Client: The target is UPF0178 protein B5E75_13280, from Bacillota.

Target sequence: MRILVDGDATPYKDEIYSLTKTYHIEMHVYVDYAHILKDVPYQVIECDIGHDSVDLFLLSHLQKQDILITQDYGLAALALGKGAYILHISGMEITSQNIDELLLRRYIGAHQRKSGKHIKGPSKQTQEDKQYFLAQLENLLKKLNR

Starting binder: MLEVLDVDPERLSFAVRRGRVTLRVTRLSKDRVRFETEYDGKRGEYEAPLTRDSLFDAMFRFVLLSLEAQQ

This is the structural model for those sequences.
């Protein structure tokens, strides 16, 4: 069991790493070349800039029972199809039971911009948001780490 | 249940299946991708830029078709 992090705009990498040490789990962070992370204790997997999707590269290496951290619902849906567990950066687990609704909500949000009201852009992250995410990640790790 | 099949890491290609609906994704070049949908012998295909938006759109269309096919 490993944790794969969609490195594009994913926060909390150091805190995620601390949990992986506690549970003795590998952590792999997928980034494009423009976001090369240096001097970090976790493995960084570099992808081509501008021509390859991080999504396709990550998906090709994803294994059953891996944990994927991402905010991309398209990647999440594909990862579910490979038997992975998905935690959104909000702390919500993405499952076969909610993925259809999440994809639909995203499309509705995009189309509602024509009516002049924004479904809401990215929120500022708070300390409370971080603590909730880390609690949800730890709960998932405890559930899966038997 | 959604299944991912035929993964080719070097070509970044795979298929997704749920019930009777299949979506095949084939990388054509560094920045182009082909999407092929099949349901009950009906086939459709199109090419798009290889981006997160095009992948998301393809997955959304696949999910809609798979829900319709369950009727």
């Amino acid at each position: 069991m490993r944790i794969l992090v969609d490195g594009d705009a994913t926060p909390y990498k150091d805190e995620i790493y601390s949990l992986t040490k506690t549970y003795h789990i590998e952590m792999h962070v997928y980034v494009d070349y423009a976001h090369i992370l240096k001097d970090v204790p976790y493995q960084v997997i570099e992808c081509d800039i501008g021509h390859d999707s991080v999504d396709l590269f990550l998906l090709s290496h994803l294994q059953k029972q891996d944990i994927l951290i991402t905010q991309d619902y398209g990647l999440a849906a594909l990862a579910l199809g490979k038997g992975a567990y998905i935690l959104h950066i909000s702390g919500m687990e993405i499952t076969s039971q909610n993925i259809d609704e999440l994809l639909l909500r995203r499309y509705i949000g995009a189309h509602q911009r024509k009516s002049g009201k924004h479904i809401k852009g990215p929120s500022k992250q708070t300390q409370e948001d971080k603590q909730y995410f880390l609690a949800q990640l730890e709960n998932l790790l405890k559930k899966l780490n038997r | 249940m959604l299944e991912v099949l035929d993964v080719d890491p070097e070509r970044l290609s795979f298929a997704v299946r749920r019930g009777r609906v299949t979506l095949r994704v084939t990388r054509l070049s560094k920045d182009r991708v082909r999407f092929e949908t099949e349901y009950d012998g009906k086939r459709g295909e199109y090419e798009a830029p290889l981006t997160r938006d095009s992948l998301f759109d393809a997955m959304f269309r696949f999910v809609l078709l798979s829900l319709e096919a369950q009727q």

Consultant: Every structure and every change in binding here is a prediction, not a measurement.

Client: The first step makes two swaps in the binder, p.Arg52Lys and p.Leu64Met. What happens?

Consultant: Arg52 forms salt bridges with target Asp6, Asp55 and Asp72, while Leu64 has no steady contact. The pair is predicted to be tolerated, without gain. Lysine keeps the bridges to Asp55 and Asp72, so positive charge may be what matters. The starting binder remains the template, the best design so far, on which each step builds.

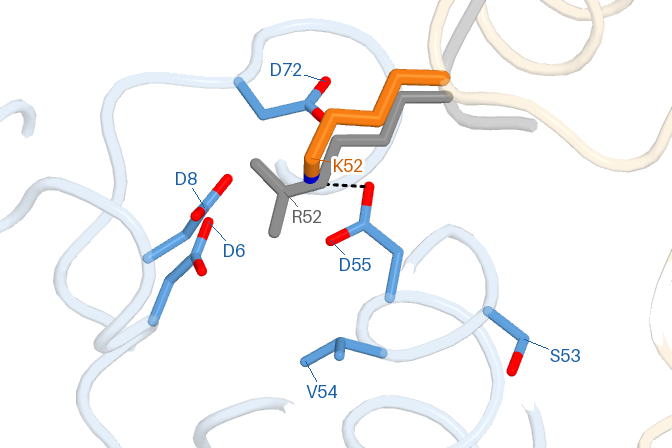
Binder swap p.Arg52Lys, with the old side chain gray, the new one orange, and target residues including Asp6, Asp55 and Asp72 blue. Each close-up shows one of several predicted models, with close polar atoms joined by dashes; the text follows the consensus of the predictions, so the two can differ.

Client: What about p.Phe56Ile with p.Asp57Trp?

Consultant: Phe56, on the binder's helix, rests against target Leu103, Arg106 and Tyr107; Asp57 has no lasting partner. The predicted effect is negative, and no reliable bound arrangement emerges. Losing the broad aromatic ring may be responsible, though the added tryptophan could contribute.

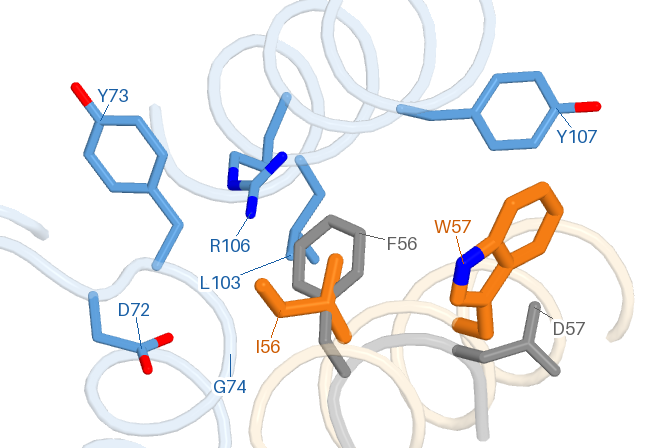
Swaps p.Phe56Ile and p.Asp57Trp near target Leu103, Arg106 and Tyr107.

Client: And p.Phe56Ser with p.Phe60Asn?

Consultant: Phe60 lies a helical turn from Phe56, against target Leu103, Leu104 and Tyr107. Replacing both rings is predicted to diminish binding. The binder's placement becomes uncertain, plausibly because small polar groups cover this greasy patch poorly.

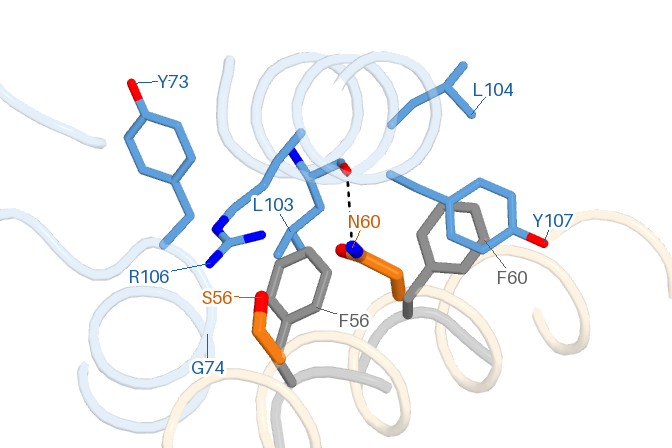
Swaps p.Phe56Ser and p.Phe60Asn beside target Leu103, Leu104, Arg106 and Tyr107.

Client: How do p.Phe14Ser, p.Asp53Ser and p.Leu67Phe fare?

Consultant: Phe14, on the second strand, meets target Leu56, Leu59 and Leu78. Asp53 pairs with target Arg106, and Leu67 grazes target Asp100. Together the swaps are predicted to be damaging. There is no trustworthy complex to inspect, but lost hydrophobic packing and a lost charge pair are both candidates.

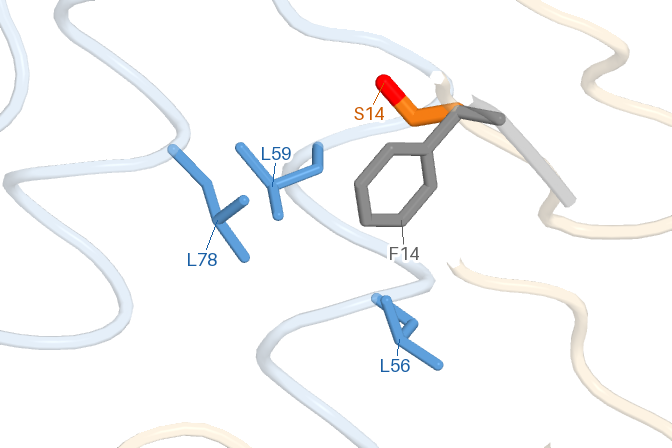
Swap p.Phe14Ser with target Leu56, Leu59 and Leu78.

Client: What of p.Pro9Thr and p.Arg52Asn?

Consultant: Pro9, in a loop, just brushes target Ser60, and Arg52 faces the target's aspartate cluster. This step is predicted to diminish binding, so the template stands. The docking is unsettled; since lysine is tolerated at 52, I suspect the missing charge, without excluding the proline swap.

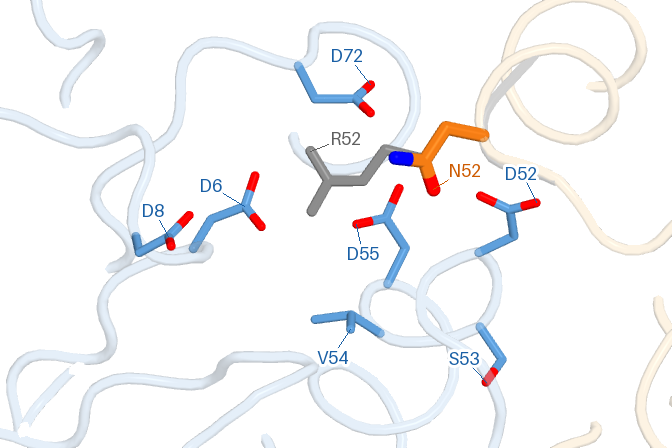
Swap p.Arg52Asn among target Asp6, Asp55 and Asp72.

Client: Next come p.Leu12Phe, p.Phe14Tyr and p.Leu67Arg.

Consultant: Leu12 touches target Leu56 and Phe57, Phe14 covers the target's leucines, and Leu67 hardly reaches target Asp100. The trio is predicted to boost binding greatly and enters the template. Phe12 lies against target Ser53 and Leu56, Tyr14 against Leu56 and Leu78, and Arg67 forms a salt bridge with Asp100. Aromatic packing and a complementary charge probably help, although their shares cannot be separated.

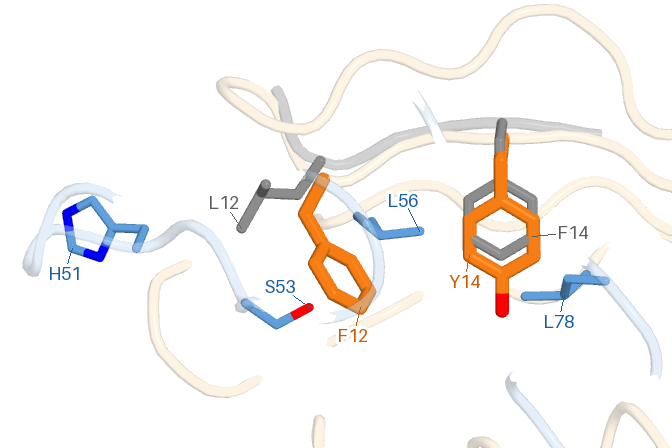
Swaps p.Leu12Phe and p.Phe14Tyr near target Ser53, Leu56 and Leu78, with the old binder laid onto the new pose.

Client: What do p.Glu10Arg and p.Ser54Asn do?

Consultant: Neither original residue holds a steady contact with the target. The predicted effect is negative, and the pair is dropped. Neither replacement makes one either, so the contacts offer no explanation.

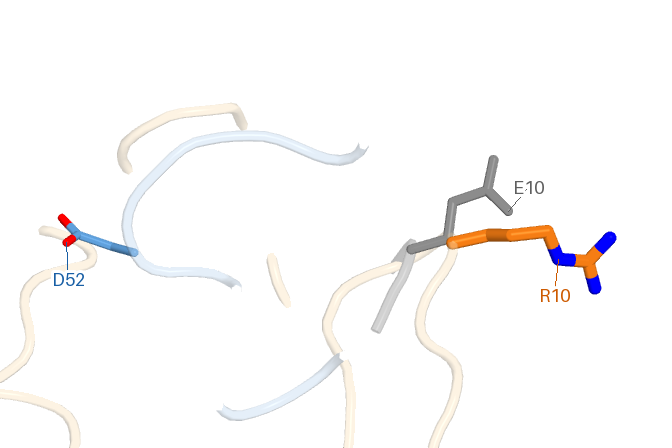
Swap p.Glu10Arg with target Asp52.

Client: How about p.Asp53Glu, p.Met59Leu and p.Leu64Met?

Consultant: Of these helix residues, only Met59 engages the target in this template, at Ala77, Leu78 and Leu103. The set is predicted to be severely damaging. The new leucine misses target Leu103, and binder Val4, Val7 and Pro9 lose contacts too. A shorter, branched side chain might change how this template sits, but it is not tested alone.

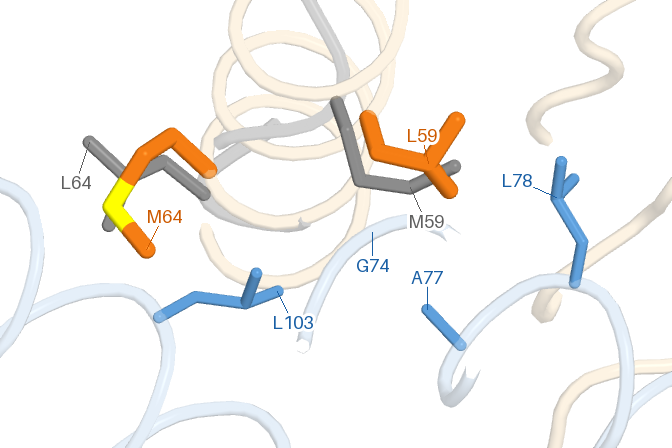
Swaps p.Met59Leu and p.Leu64Met with target Gly74, Ala77, Leu78 and Leu103.

Client: What follows from p.Arg18Tyr, p.Phe60Leu and p.Val63Leu?

Consultant: Arg18 reaches from the second strand to form a salt bridge with target Asp100. Phe60 covers target Leu103, Leu104 and Tyr107, and Val63 sits against Asp100 and Leu103. The predicted effect is strongly negative. No dependable arrangement is found, perhaps because a charge pair disappears just as the neighboring hydrophobic surface is reshaped.

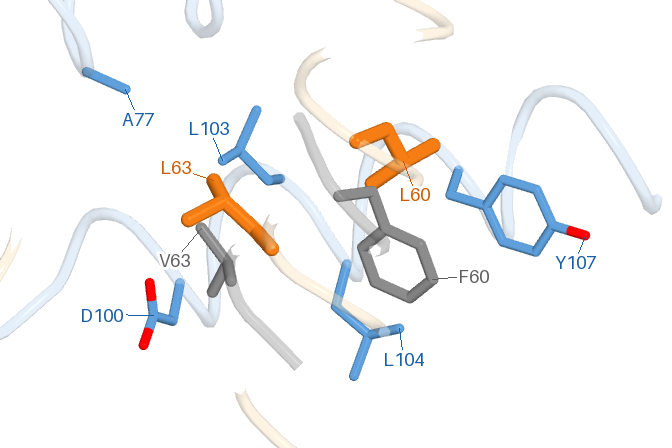
Swaps p.Phe60Leu and p.Val63Leu near target Asp100, Leu103, Leu104 and Tyr107.

Client: And p.Gly44Ser alongside p.Met59Leu?

Consultant: Gly44, on the fifth strand, has no stable partner, and Met59 spans target Ala77, Leu78 and Leu103. The pair is predicted to diminish binding sharply. The leucine trades target Leu103 for Gly74, while binder Val4 and Tyr14 both leave target Leu78. This second setback involving p.Met59Leu suggests that leucine fits this particular template poorly.

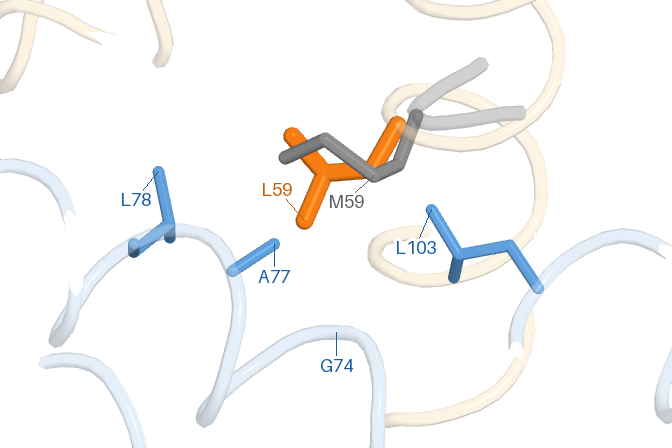
Swap p.Met59Leu beside target Gly74, Ala77, Leu78 and Leu103.

Client: What happens with p.Leu2Gln and p.Phe56Leu?

Consultant: Leu2, near the chain's start, touches target Ala77, and Phe56 lies across target Leu103, Arg106 and Tyr107. This step is predicted to be very damaging. Gln2 hydrogen-bonds to the backbone of Ala77, but the binder shifts, and its new leucine retains only Arg106. As with isoleucine earlier, being hydrophobic may not be enough at 56 without the ring's reach.

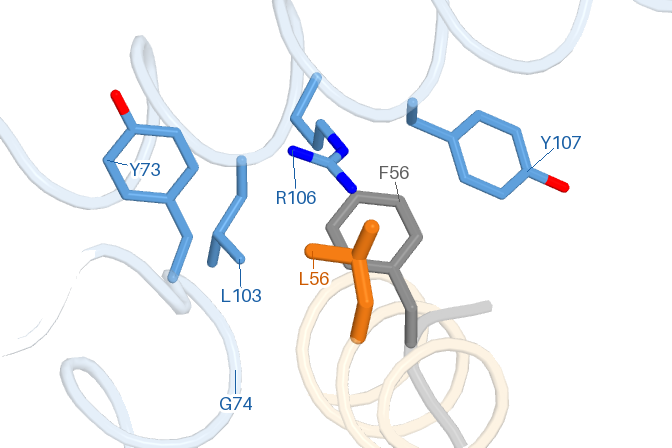
Swap p.Phe56Leu with target Leu103, Arg106 and Tyr107.

Client: How do p.Leu50His and p.Arg52Lys turn out?

Consultant: In the current template, neither Leu50, in the loop before the helix, nor Arg52 keeps a steady hold on the target. The swaps are predicted to be advantageous, and both are carried forward. His50 settles against target Asp52, and Lys52 bridges to target Asp55 and Asp72. Lysine may help here by restoring charge pairs that in the first step it merely preserved, though histidine could share the credit.

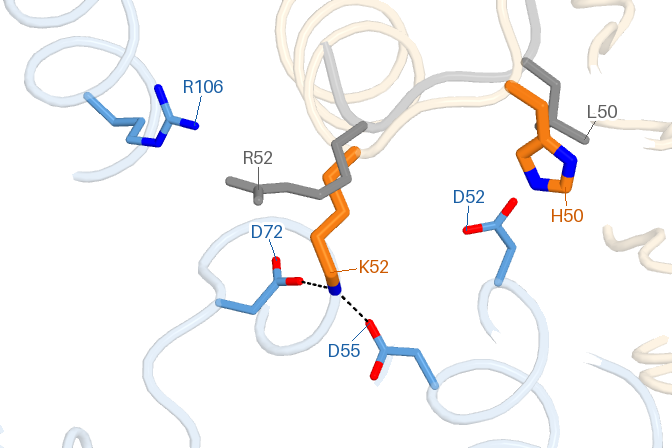
Swaps p.Arg52Lys and p.Leu50His near target Asp52, Asp55 and Asp72.

Client: What about p.Glu3Tyr, p.Glu10Leu and p.Tyr14Phe?

Consultant: Glu3 skims target Gly81, Glu10 now rests on target Ile49, and Tyr14 meets target Leu56 and Leu78. The combination is predicted to diminish binding greatly. Tyr3 and Phe14 keep their predecessors' partners, but Leu10 leaves Ile49, the binder moves, and its Pro9 loses a backbone hydrogen bond to target Ser53. The disturbed loop could matter as much as the missing hydroxyl at 14.

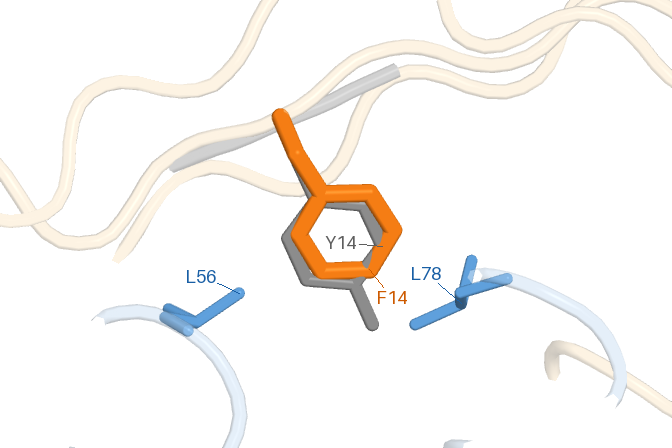
Swap p.Tyr14Phe with target Leu56 and Leu78.

Client: And p.Met59Leu with p.Leu64Met?

Consultant: Met59 still contacts target Ala77, Leu78 and Leu103, while Leu64 has no regular partner. The predicted effect is positive, and both swaps join the template. Binder Leu59 sits against target Gly74, Met64 grazes target Asp100, and binder Val4 recovers a backbone hydrogen bond with target Gly81 that was lost when His50 and Lys52 arrived. The same pair fares badly with p.Asp53Glu on the previous template, so its value apparently depends on the surrounding residues.

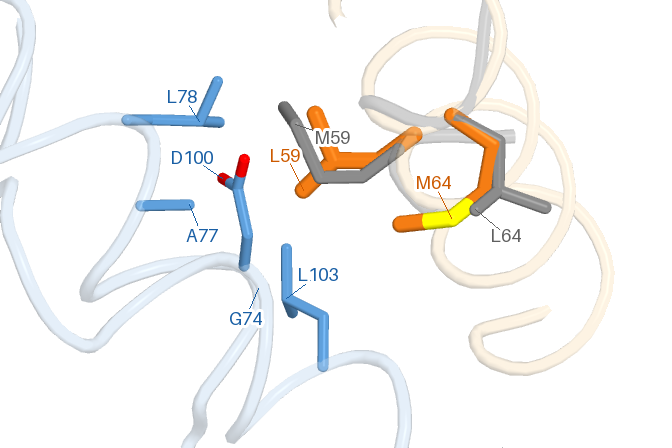
Swaps p.Met59Leu and p.Leu64Met near target Gly74, Leu78, Asp100 and Leu103.

Client: What do p.Glu10Arg and p.Tyr39Leu do?

Consultant: Glu10 leans on target Ile49, and Tyr39, on the fourth strand, makes no lasting contact. They are predicted to be tolerated, leaving the template unchanged. Arg10 also leans on Ile49, suggesting that this contact can use the carbon stem of either charged side chain.

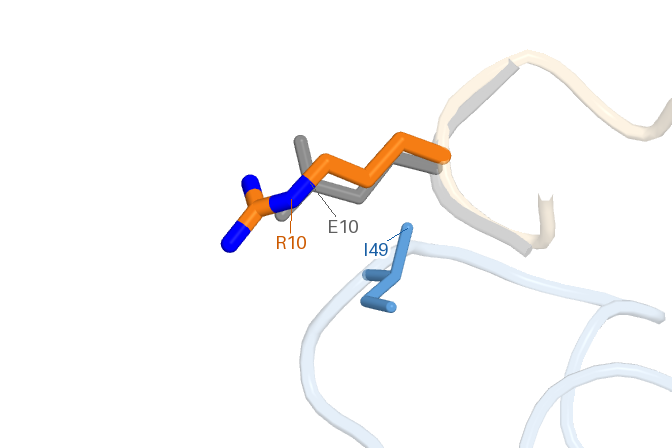
Swap p.Glu10Arg beside target Ile49.

Client: And if p.Glu10Arg comes with p.Asp53Glu?

Consultant: Glu10 again starts on target Ile49, and Asp53 has no firm partner. The predicted effect is neutral, so neither is kept. Arg10 only brushes target Asp48 and Ile49, and Glu53 scarcely reaches target Lys114. These opposite charges probably meet too loosely to help.

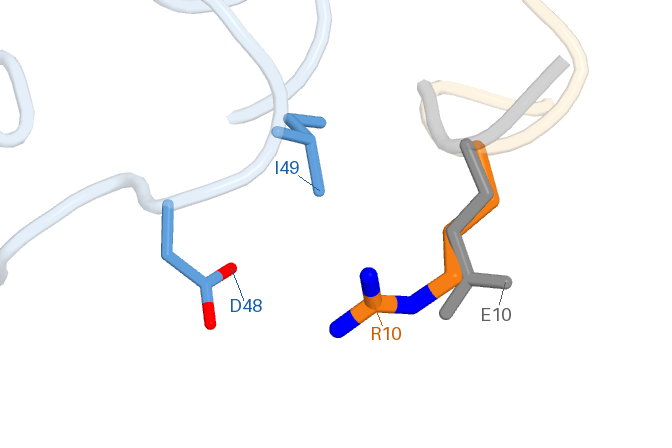
Swap p.Glu10Arg with target Asp48 and Ile49.

Client: How about p.Leu2Phe and p.Phe60Val?

Consultant: Leu2 now lightly touches target Ala77, Leu80 and Gly81, while Phe60 covers target Leu103, Leu104 and Tyr107. The pair is predicted to be tolerated, with no advantage over the template, which stays. Phe2 lies against target Ala77 and Ile99. Val60 gives up Leu104, but binder Met64 takes it over, so new packing may offset the smaller side chain.

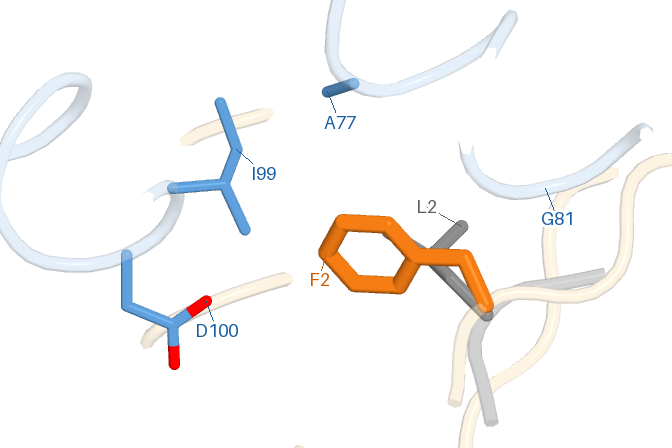
Swap p.Leu2Phe near target Ala77, Gly81 and Ile99.

Client: What of p.Arg18Lys and p.Phe60Trp?

Consultant: Arg18 pairs with target Asp100, and Phe60 occupies the same hydrophobic patch. These swaps are predicted to be highly damaging. Both replacements keep their partners, so the direct contacts do not explain it. Elsewhere, binder Val4 loses its backbone hydrogen bond, and Val16 and Val63 lose packing; the bulkier tryptophan or shorter lysine may unsettle the wider fit.

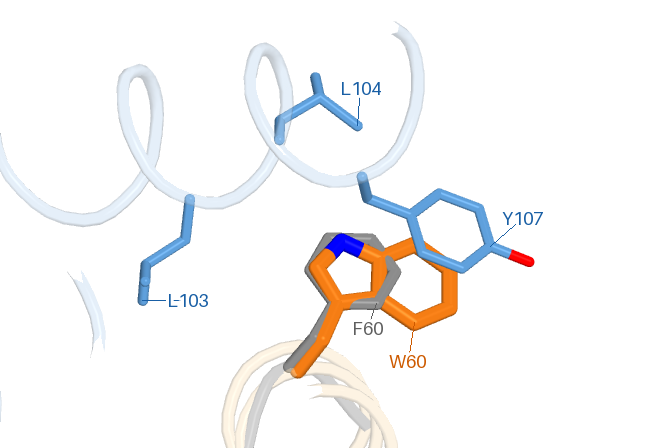
Swap p.Phe60Trp with target Leu103, Leu104 and Tyr107.

Client: How do p.Tyr14Val, p.Phe60Val and p.Val63Asn fare?

Consultant: Tyr14 covers target Leu56 and Leu78, while Phe60 and Val63 share the patch around target Leu103. The set is predicted to diminish binding steeply. Val14 trades target Leu78 for Leu59, Val60 loses Leu104, and Asn63 hydrogen-bonds to target Asp100 but leaves Leu103. A polar contact probably cannot repay so much lost hydrophobic surface.

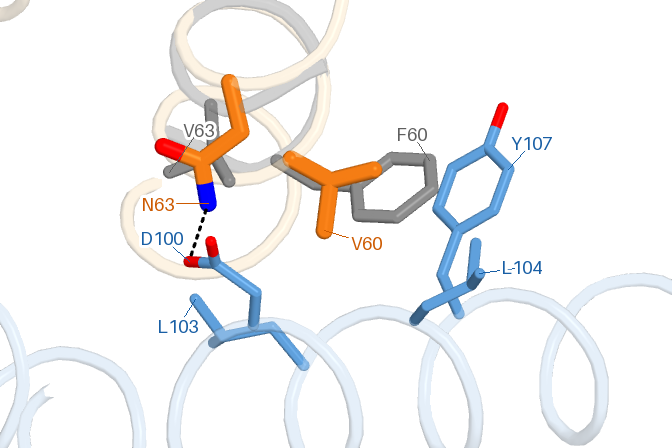
Swaps p.Phe60Val and p.Val63Asn near target Asp100, Leu103, Leu104 and Tyr107.

Client: Which design is best overall?

Consultant: It is the template carrying p.Leu12Phe, p.Phe14Tyr, p.Leu50His, p.Arg52Lys, p.Met59Leu, p.Leu64Met and p.Leu67Arg. It is predicted to bind far better than the start, with a confidently modelled interface.

Final binder: MLEVLDVDPERFSYAVRRGRVTLRVTRLSKDRVRFETEYDGKRGEYEAPHTKDSLFDALFRFVMLSREAQQ

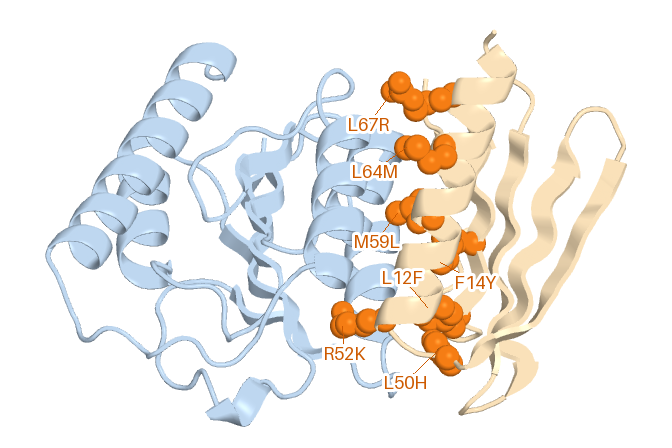
The whole final complex, with the target pale blue, the binder pale orange, and side chains that differ from the start as orange spheres.

Client: So what does this target want from a binder?

Consultant: The predictions favor broad hydrophobic packing flanked by positive charges. On the binder's second strand, they favor aromatic Phe12 and Tyr14 over target Leu56, with Tyr14 and Val16 on target Leu78. Binder Val4 and Pro9 extend that surface and add backbone hydrogen bonds to target Gly81 and Ser53. On the helix, they favor phenylalanine at 56, phenylalanine or perhaps a compensated valine at 60, and valine at 63, together covering target Leu103, Leu104 and Tyr107. Binder Lys52 answers target Asp55 and Asp72, while binder Arg18 and Arg67 pair with target Asp100.

The predictions disfavor designs that remove the ring at 14 or 56, put polar side chains at 56, 60 or 63, enlarge 60 to tryptophan, or drop the charge at 18 or 52. Leucine at 59 is favored only in the right company. Because every step combines swaps, each of these preferences remains an inference.